Student: The target is a thiol-disulfide oxidoreductase from Pseudomonadota: METEKDIAGSTTVYYNSACPVCDAGIRDQRRRMQTCKINWVDVHIDPDAVKEINSELETVRERLHVRNARGELLTGEQALAALWSQTSGRRWLAWLTLRLSFLTRPLYNFIARHLYRWNRRRGHW

The starting design is an 88-residue minibinder: QLLNSGSSEAKALLAKAETNPNKDTFAKFAAVVIDEYRRRLEEDDDEDVEEDLIMLIIAAPFVLFFGDEDNPDIYKGSLRVFKEILSQ

This is the structural model for those sequences.
């Protein structure tokens, strides 16, 4: 188990492996970011980790949460952009996601809401 | 019943996608499953079928955009979703 570290010194990702889509996306991102210093925190395995960011378990299950090296908590499309900005070949996606936030934010919210409802109906947690 | 059995075509395409997870095998499988669910929804206005169709429609572009033949995790994860929906 990863011990709690100085939050201001590294990027920490809070994700929910019980969601098959989220798990697949995170597995892909981890493979592409192996040379980055990222703390990957699976709230399905360690539900109490949400207390580190003053959040709730179901909130993190619905939306990706990233605390950046500066200690800022980013969620949703901003959290994705934070990861993509550190991923070779995906920095353009990060820029585009933030530049077009008037579209990417509602799109993320729509997908996240339906994905959460589907996971709950399927009983994944 | 008919929903849980799936078509012979869908089952054959699933086997191909599981053996060779790539854009082509996934796309063929996904198209058949989505089309089957569209037909089911047209025949019977079922909220569970509608929600499953929405999930299939969300998952397919995810695979097509992020899929990588050198890294099949995205295809495998998406196949798991489609398999789960078909098994109900």
């Amino acid at each position: 188990m990863e011990t709690e570290k100085d939050i201001a010194g590294s990027t920490t990702v809070y994700y929910n492996s019980a969601c098959p889509v989220c798990d697949a996306g995170i597995r892909d991102q981890r493979r592409r970011m192996q040379t980055c210093k990222i703390n990957w925190v699976d709230v399905h395995i360690d539900p109490d980790a949400v207390k580190e960011i003053n959040s709730e378990l179901e909130t993190v299950r619905e939306r990706l949460h990233v605390r950046n090296a500066r200690g800022e908590l980013l969620t949703g499309e901003q959290a994705l952009a934070a990861l993509w900005s550190q991923t070779s070949g995906r920095r353009w996606l990060a820029w585009l996601t933030l530049r077009l936030s008037f579209l990417t934010r509602p799109l993320y919210n729509f997908i996240a809401r339906h994905l959460y409802r589907w996971n709950r109906r399927r009983g994944h947690w | 019943q008919l929903l849980n059995s799936g078509s012979s075509e869908a089952k054959a395409l699933l086997a191909k996608a599981e053996t060779n997870p790539n854009k082509d095998t996934f796309a063929k499988f996904a198209a058949v499953v989505i089309d089957e669910y569209r037909r089911r929804l047209e025949e019977d206005d079922d909220e569970d079928v509608e929600e499953d169709l929405i999930m299939l429609i969300i998952a397919a572009p995810f695979v097509l955009f992020f899929g990588d033949e050198d890294n099949p995790d995205i295809y495998k994860g998406s196949l798991r979703v489609f398999k789960e929906i078909l098994s109900q």

Where do they meet?

Tutor: On a mostly helical surface, where the target offers hydrophobic side chains such as I111, L115 and W118, along with the arginines R31, R32, R121 and R122. The binder covers it with helices 3 and 4 and the loop between them. All structures here are computed, and each outcome rests on a predicted score for the interface, with no affinity measured.

Student: The first trial is E84->G. How does it fare?

Tutor: It scores far below the starting design. Binder E84, in helix 4, makes a salt bridge and a backbone hydrogen bond with target R122 and hydrogen bonds to target H124. With glycine, the binder cannot be placed reliably. Losing the acidic side chain is a likely cause, and glycine may also loosen the helix.

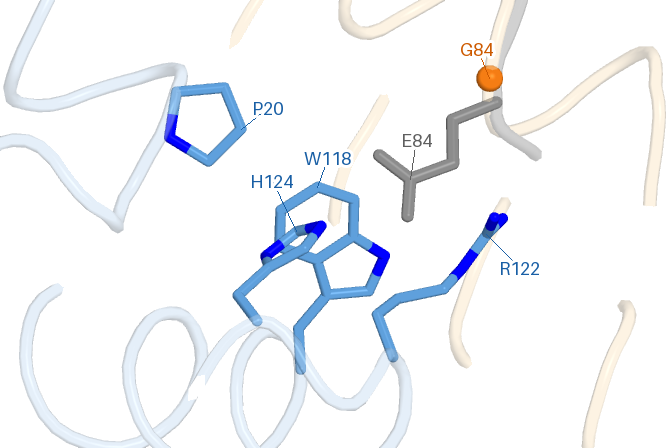
E84->G, with the old side chain in gray, the new residue in orange and target P20, W118, R122 and H124 in blue. Dashes in these pictures mark polar contacts in a single prediction; the text counts only contacts that most of the models share.

Student: What about F66->Y, in helix 3?

Tutor: Predicted affinity decreases. F66 rests against target W84, R90 and L93. Tyrosine keeps W84 and R90 but loses L93, and neighbouring binder F65 leaves target W92. The added hydroxyl may be awkward on this largely nonpolar patch.

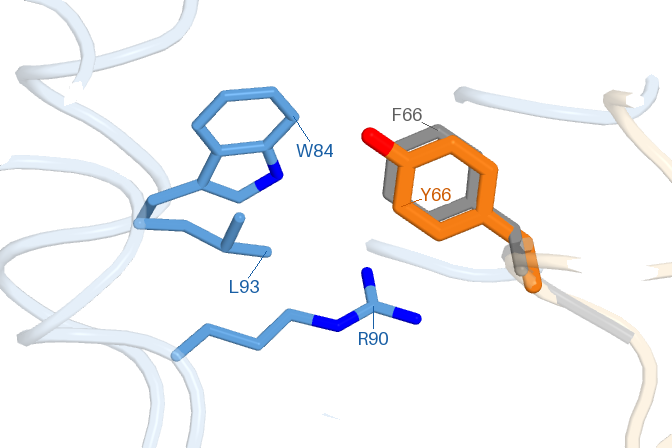
F66->Y beside target W84, R90 and L93.

Student: And D52->L/F62->L?

Tutor: That pair comes out far behind in the prediction. In helix 3, D52 hydrogen bonds to target W118 and pairs with target R121, while F62 only grazes target V21 and G25. Leucine cannot make the aspartate's polar bonds, which may be the trouble, but the modelled complex is too uncertain to inspect and neither substitution is isolated.

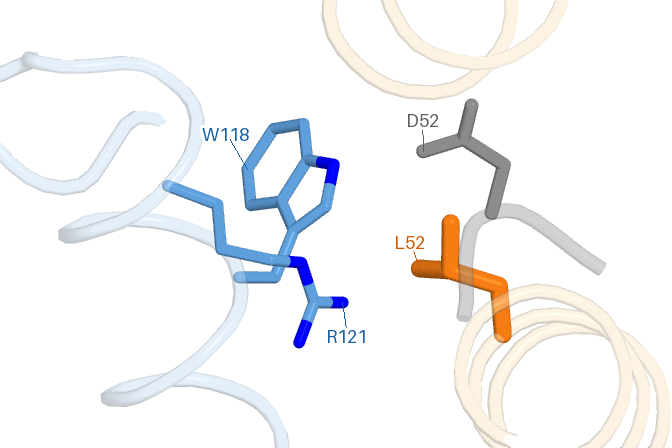
D52->L with target W118 and R121.

Student: How does F66->W/I85->F do?

Tutor: The score is about level. Tryptophan keeps the contacts with target W84, R90 and L93, and phenylalanine in helix 4 lies against target W118 as isoleucine does. Nearby changes may cancel: binder M55 gains target H114, for instance, while binder D52 loses its hydrogen bond to W118. The starting sequence remains the working design.

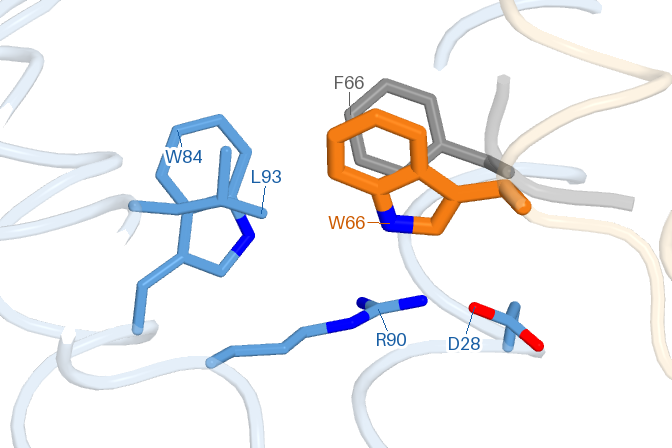
F66->W among target D28, W84, R90 and L93.

Student: Next is E69->D, in the loop after helix 3.

Tutor: Predicted affinity hardly moves. Neither residue holds a contact with the target, and the shorter side chain carries the same charge.

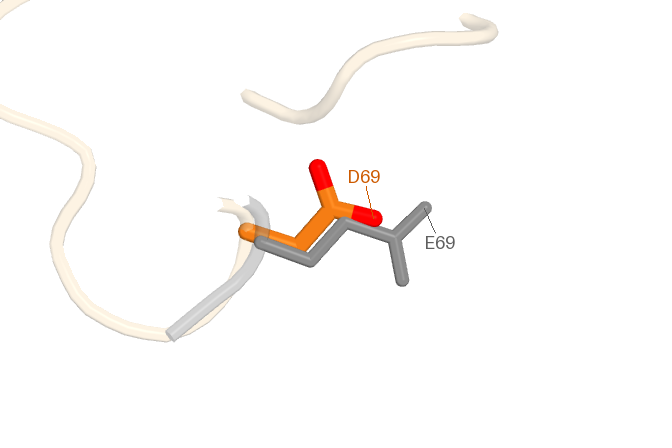
E69->D, with no target residue near enough to draw.

Student: What happens with F82->Y, in helix 4?

Tutor: It is far superior by the score and becomes the working design. Yet neither ring has a lasting contact with the target. The differences appear elsewhere: binder D70 gains a backbone hydrogen bond to target R31, binder N71 a hydrogen bond to target R32, and binder D73 packing against target R27. Meanwhile binder F65 lets go of target W92 and L93, and binder F66 of target W84. The hydroxyl may shift how the binder's helices and loop settle, but the contacts give no direct explanation.

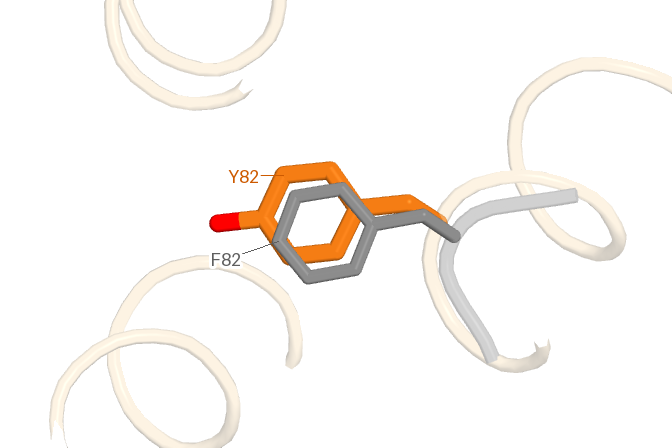
F82->Y, with no target residue within drawing range.

Student: With Y82 in place, what does D52->E/I54->T do?

Tutor: It is expected to hurt a great deal. The longer E52 still hydrogen bonds to target W118, but its salt bridge moves from target R121 to R122, and binder D48 loses touch with R121. T54 still meets target H114, with a smaller, more polar side chain. Either the altered charge pairing or the reduced hydrophobic cover along helix 3 could be responsible.

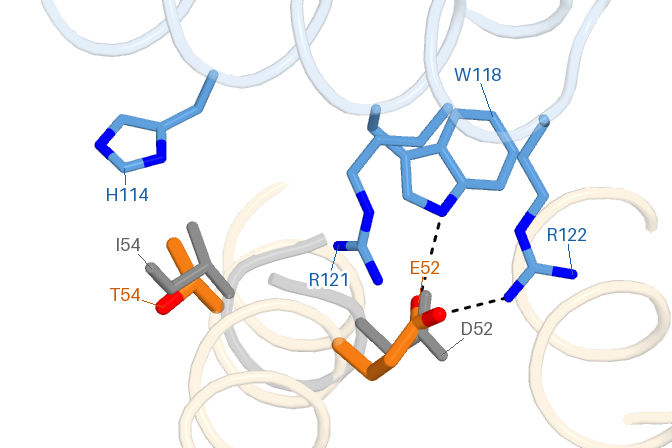
D52->E/I54->T facing target H114, W118, R121 and R122.

Student: And S8->E, in helix 1?

Tutor: It scores about the same as the working design. Neither serine nor glutamate engages the target, so the added charge has no evident partner there.

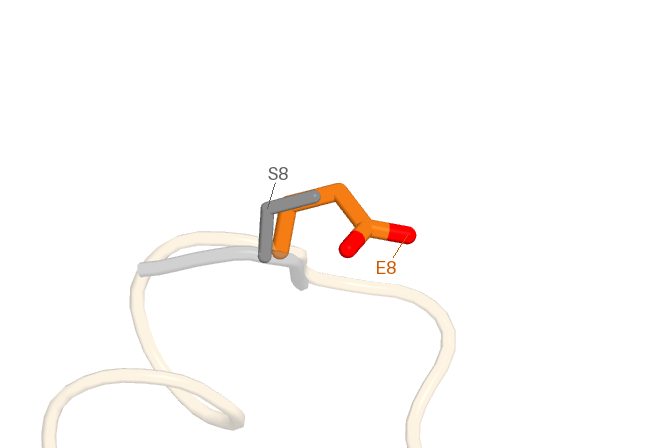
S8->E, with no target residue close enough to show.

Student: What comes of M55->W/E84->S?

Tutor: Predicted affinity decreases sharply, and no dependable binding arrangement emerges. M55, in helix 3, lies against target L115 and W118, where a rigid indole may not fit as flexible methionine does. Serine at 84 gives up the charge that pairs with target R122. Their shares of the damage cannot be separated.

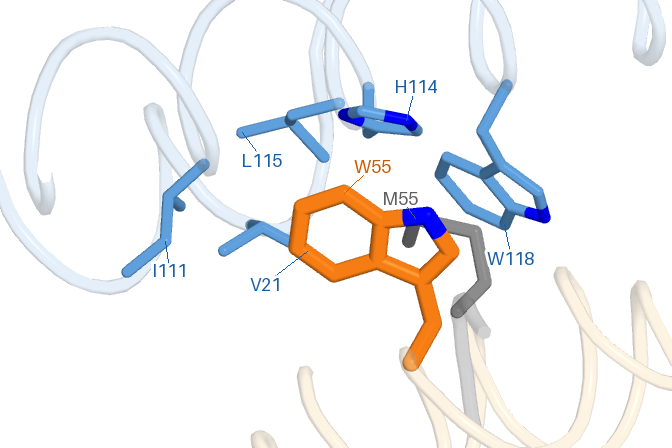
M55->W amid target V21, I111, H114, L115 and W118.

Student: How about E84->Q alone?

Tutor: It is far inferior by the score. Glutamine has nearly the same shape, still touches target W118 and hydrogen bonds to target H124. With target R122, though, it has a backbone hydrogen bond in place of the salt bridge and packing, and binder Q88 also stops leaning on that arginine. This suggests that the negative charge itself matters, which fits the glycine and serine results.

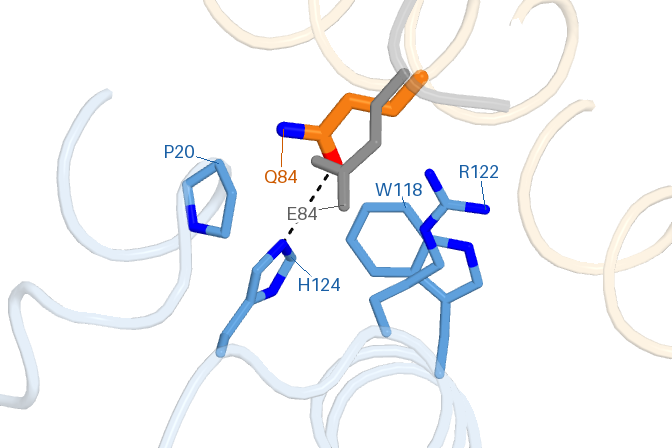
E84->Q near target P20, W118, R122 and H124.

Student: The next trial is D52->E/I74->V.

Tutor: It scores below the working design. E52 keeps the hydrogen bond to target W118 and here bridges both target R121 and R122, while binder Q88 loses its packing on R122. V74, in helix 4, still touches target D28 despite being smaller. An added salt bridge evidently does not guarantee a gain. Both trials containing E52 fall behind, although each includes another substitution.

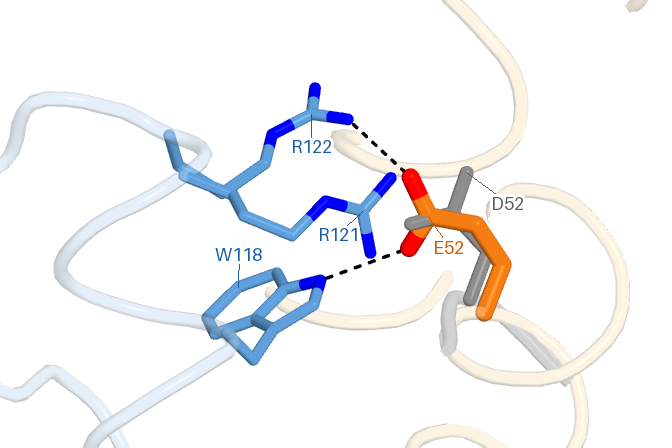
D52->E alongside target W118, R121 and R122.

Student: And D73->N/E84->D, both in helix 4?

Tutor: The prediction puts them far behind. N73 touches target A24 and R27 but lacks the aspartate's salt bridge to target R31. D84 keeps its charge yet scarcely reaches target W118 and R122, and the bond to target H124 is gone. Binder F62, I85 and Q88 lose packing too. Position 84 probably needs length as well as charge, though neutralizing 73 may contribute.

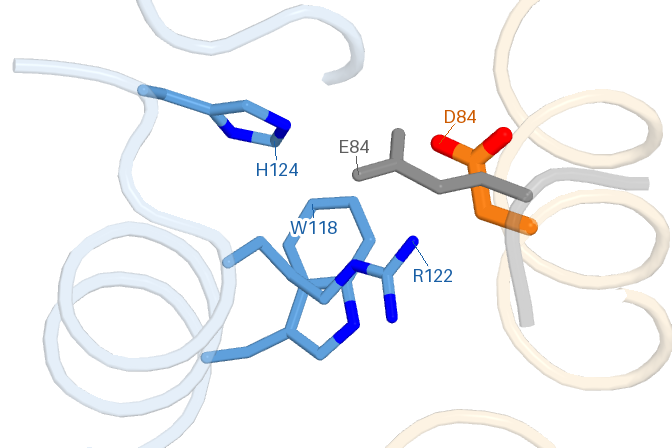
E84->D with target W118, R122 and H124.

Student: What does D24->A/N71->Y give?

Tutor: Predicted affinity increases, and both substitutions join Y82 in the working design. Binder position 24, in helix 2, has no stable target contact either way. In the loop, N71's hydrogen bond to target R32 gives way to Y71 lying against target R31, and aromatic rings often sit well on arginine. Binder D68 gains a salt bridge to R32, and binder I58 and F66 pick up target H114 and W84 respectively. Binder D70 loses its backbone bond to R31, and binder E84 its packing on target R122. The tyrosine is the more obvious candidate, but the gain belongs to the pair.

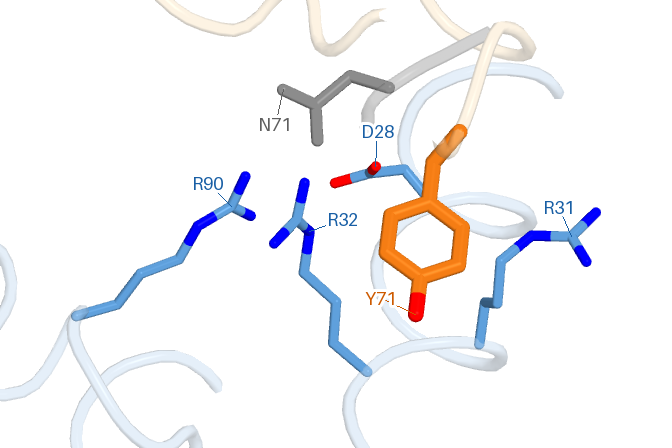
N71->Y beside target D28, R31, R32 and R90.

Student: Then P61->L/D70->E?

Tutor: The score is essentially unchanged, so neither is kept. These positions, in helix 3 and the loop, have no consistent target contact before or after. Binder F62 gains target A24 while binder I58 loses target H114, perhaps an even trade.

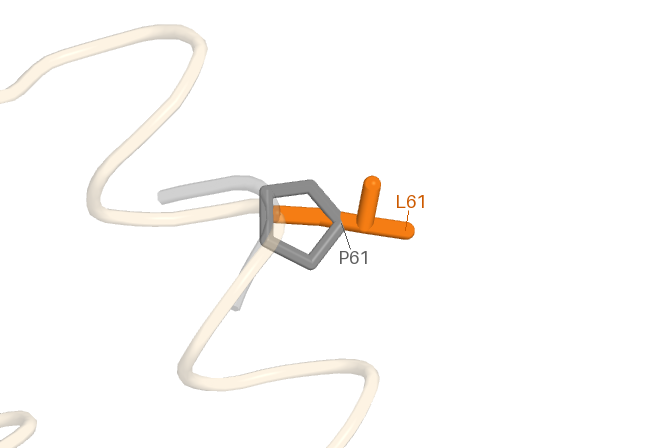
P61->L, with no target residue near enough to appear.

Student: How does D73->Y/I74->S compare?

Tutor: It scores far below the working design. Tyrosine stays against target R27 but cannot form the salt bridge with target R31. Serine only brushes target A24 and D28, whereas isoleucine packs against D28. Binder D48 and I58 lose contacts too. Removing charge and bulk together probably undermines this end of helix 4.

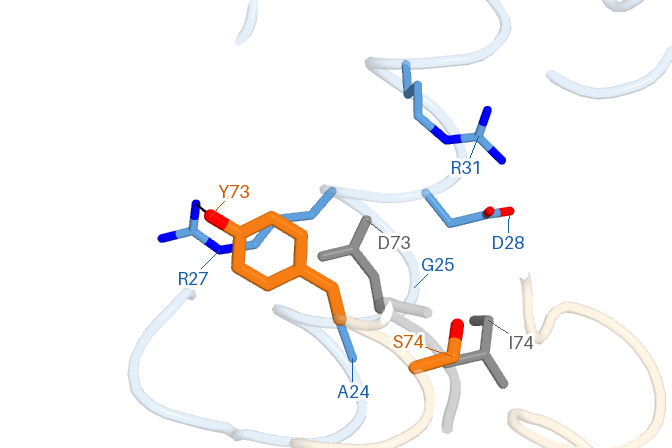
D73->Y/I74->S opposite target A24, G25, R27, D28 and R31.

Student: What about N22->S/R80->Q?

Tutor: It roughly ties with the working design. Loop position 22 stays out of the interface, and glutamine at 80, in helix 4, meets target P20 just as arginine does. That contact seems not to need a positive charge.

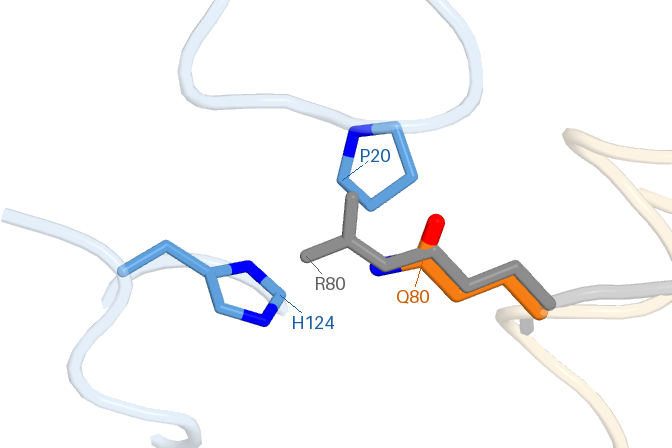
R80->Q near target P20 and H124.

Student: And V32->I, in helix 2?

Tutor: It is expected to hurt. Neither side chain makes regular contact with the target, so the cause is unclear, though the extra bulk may nudge the binder's helices. Binder I58, F66 and Y71 lose target H114, W84 and R31 respectively, and new contacts from binder D70, D73 and E84 apparently do not compensate.

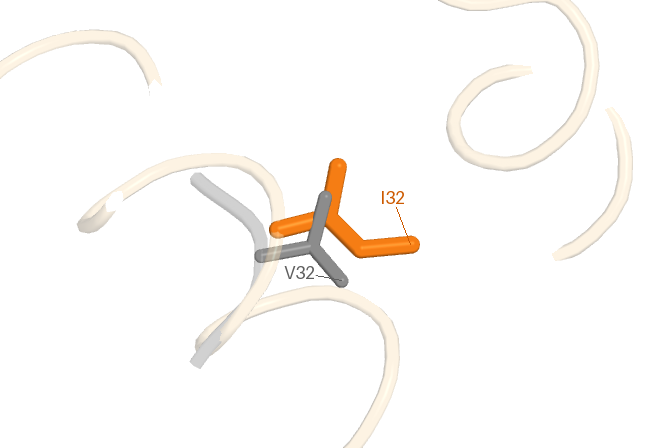
V32->I, with no target residue close enough to draw.

Student: Which design is best overall?

Tutor: The one carrying D24->A/N71->Y/F82->Y, which scores far above the start and has a confidently predicted interface: QLLNSGSSEAKALLAKAETNPNKATFAKFAAVVIDEYRRRLEEDDDEDVEEDLIMLIIAAPFVLFFGDEDYPDIYKGSLRVYKEILSQ

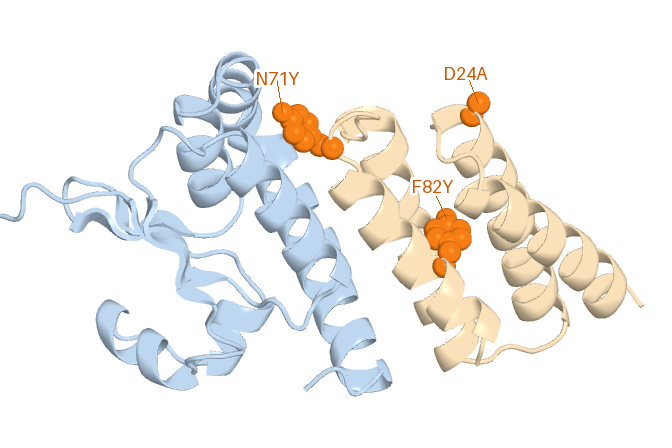
The final complex, with the target pale blue, the binder pale orange and the side chains of D24->A/N71->Y/F82->Y as orange spheres.

Student: So what does this target want from a binder?

Tutor: The predictions favor well-placed acids facing its arginines, around a hydrophobic centre. The clearest case is glutamate at binder 84, reaching target R122 and H124. Aspartates at binder 52 and 73, paired with target R121 and R31, also appear preferred, though that evidence comes from combined substitutions.

In the centre, binder I54, M55, I58, V81 and I85 cover target I111, H114, L115 and W118, with binder I74 against target D28 further along. At binder 66, phenylalanine suits target W84 and L93, and tryptophan is tolerated alongside F85. The predictions also favor tyrosine at 82, seemingly through an indirect effect, and tyrosine at 71 together with alanine at 24.

They disfavor neutralizing E84, adding a hydroxyl at 66 and placing isoleucine at 32. The same goes for the combinations that shorten E84, replace D52 or D73, shrink I54 or I74, or put tryptophan at 55.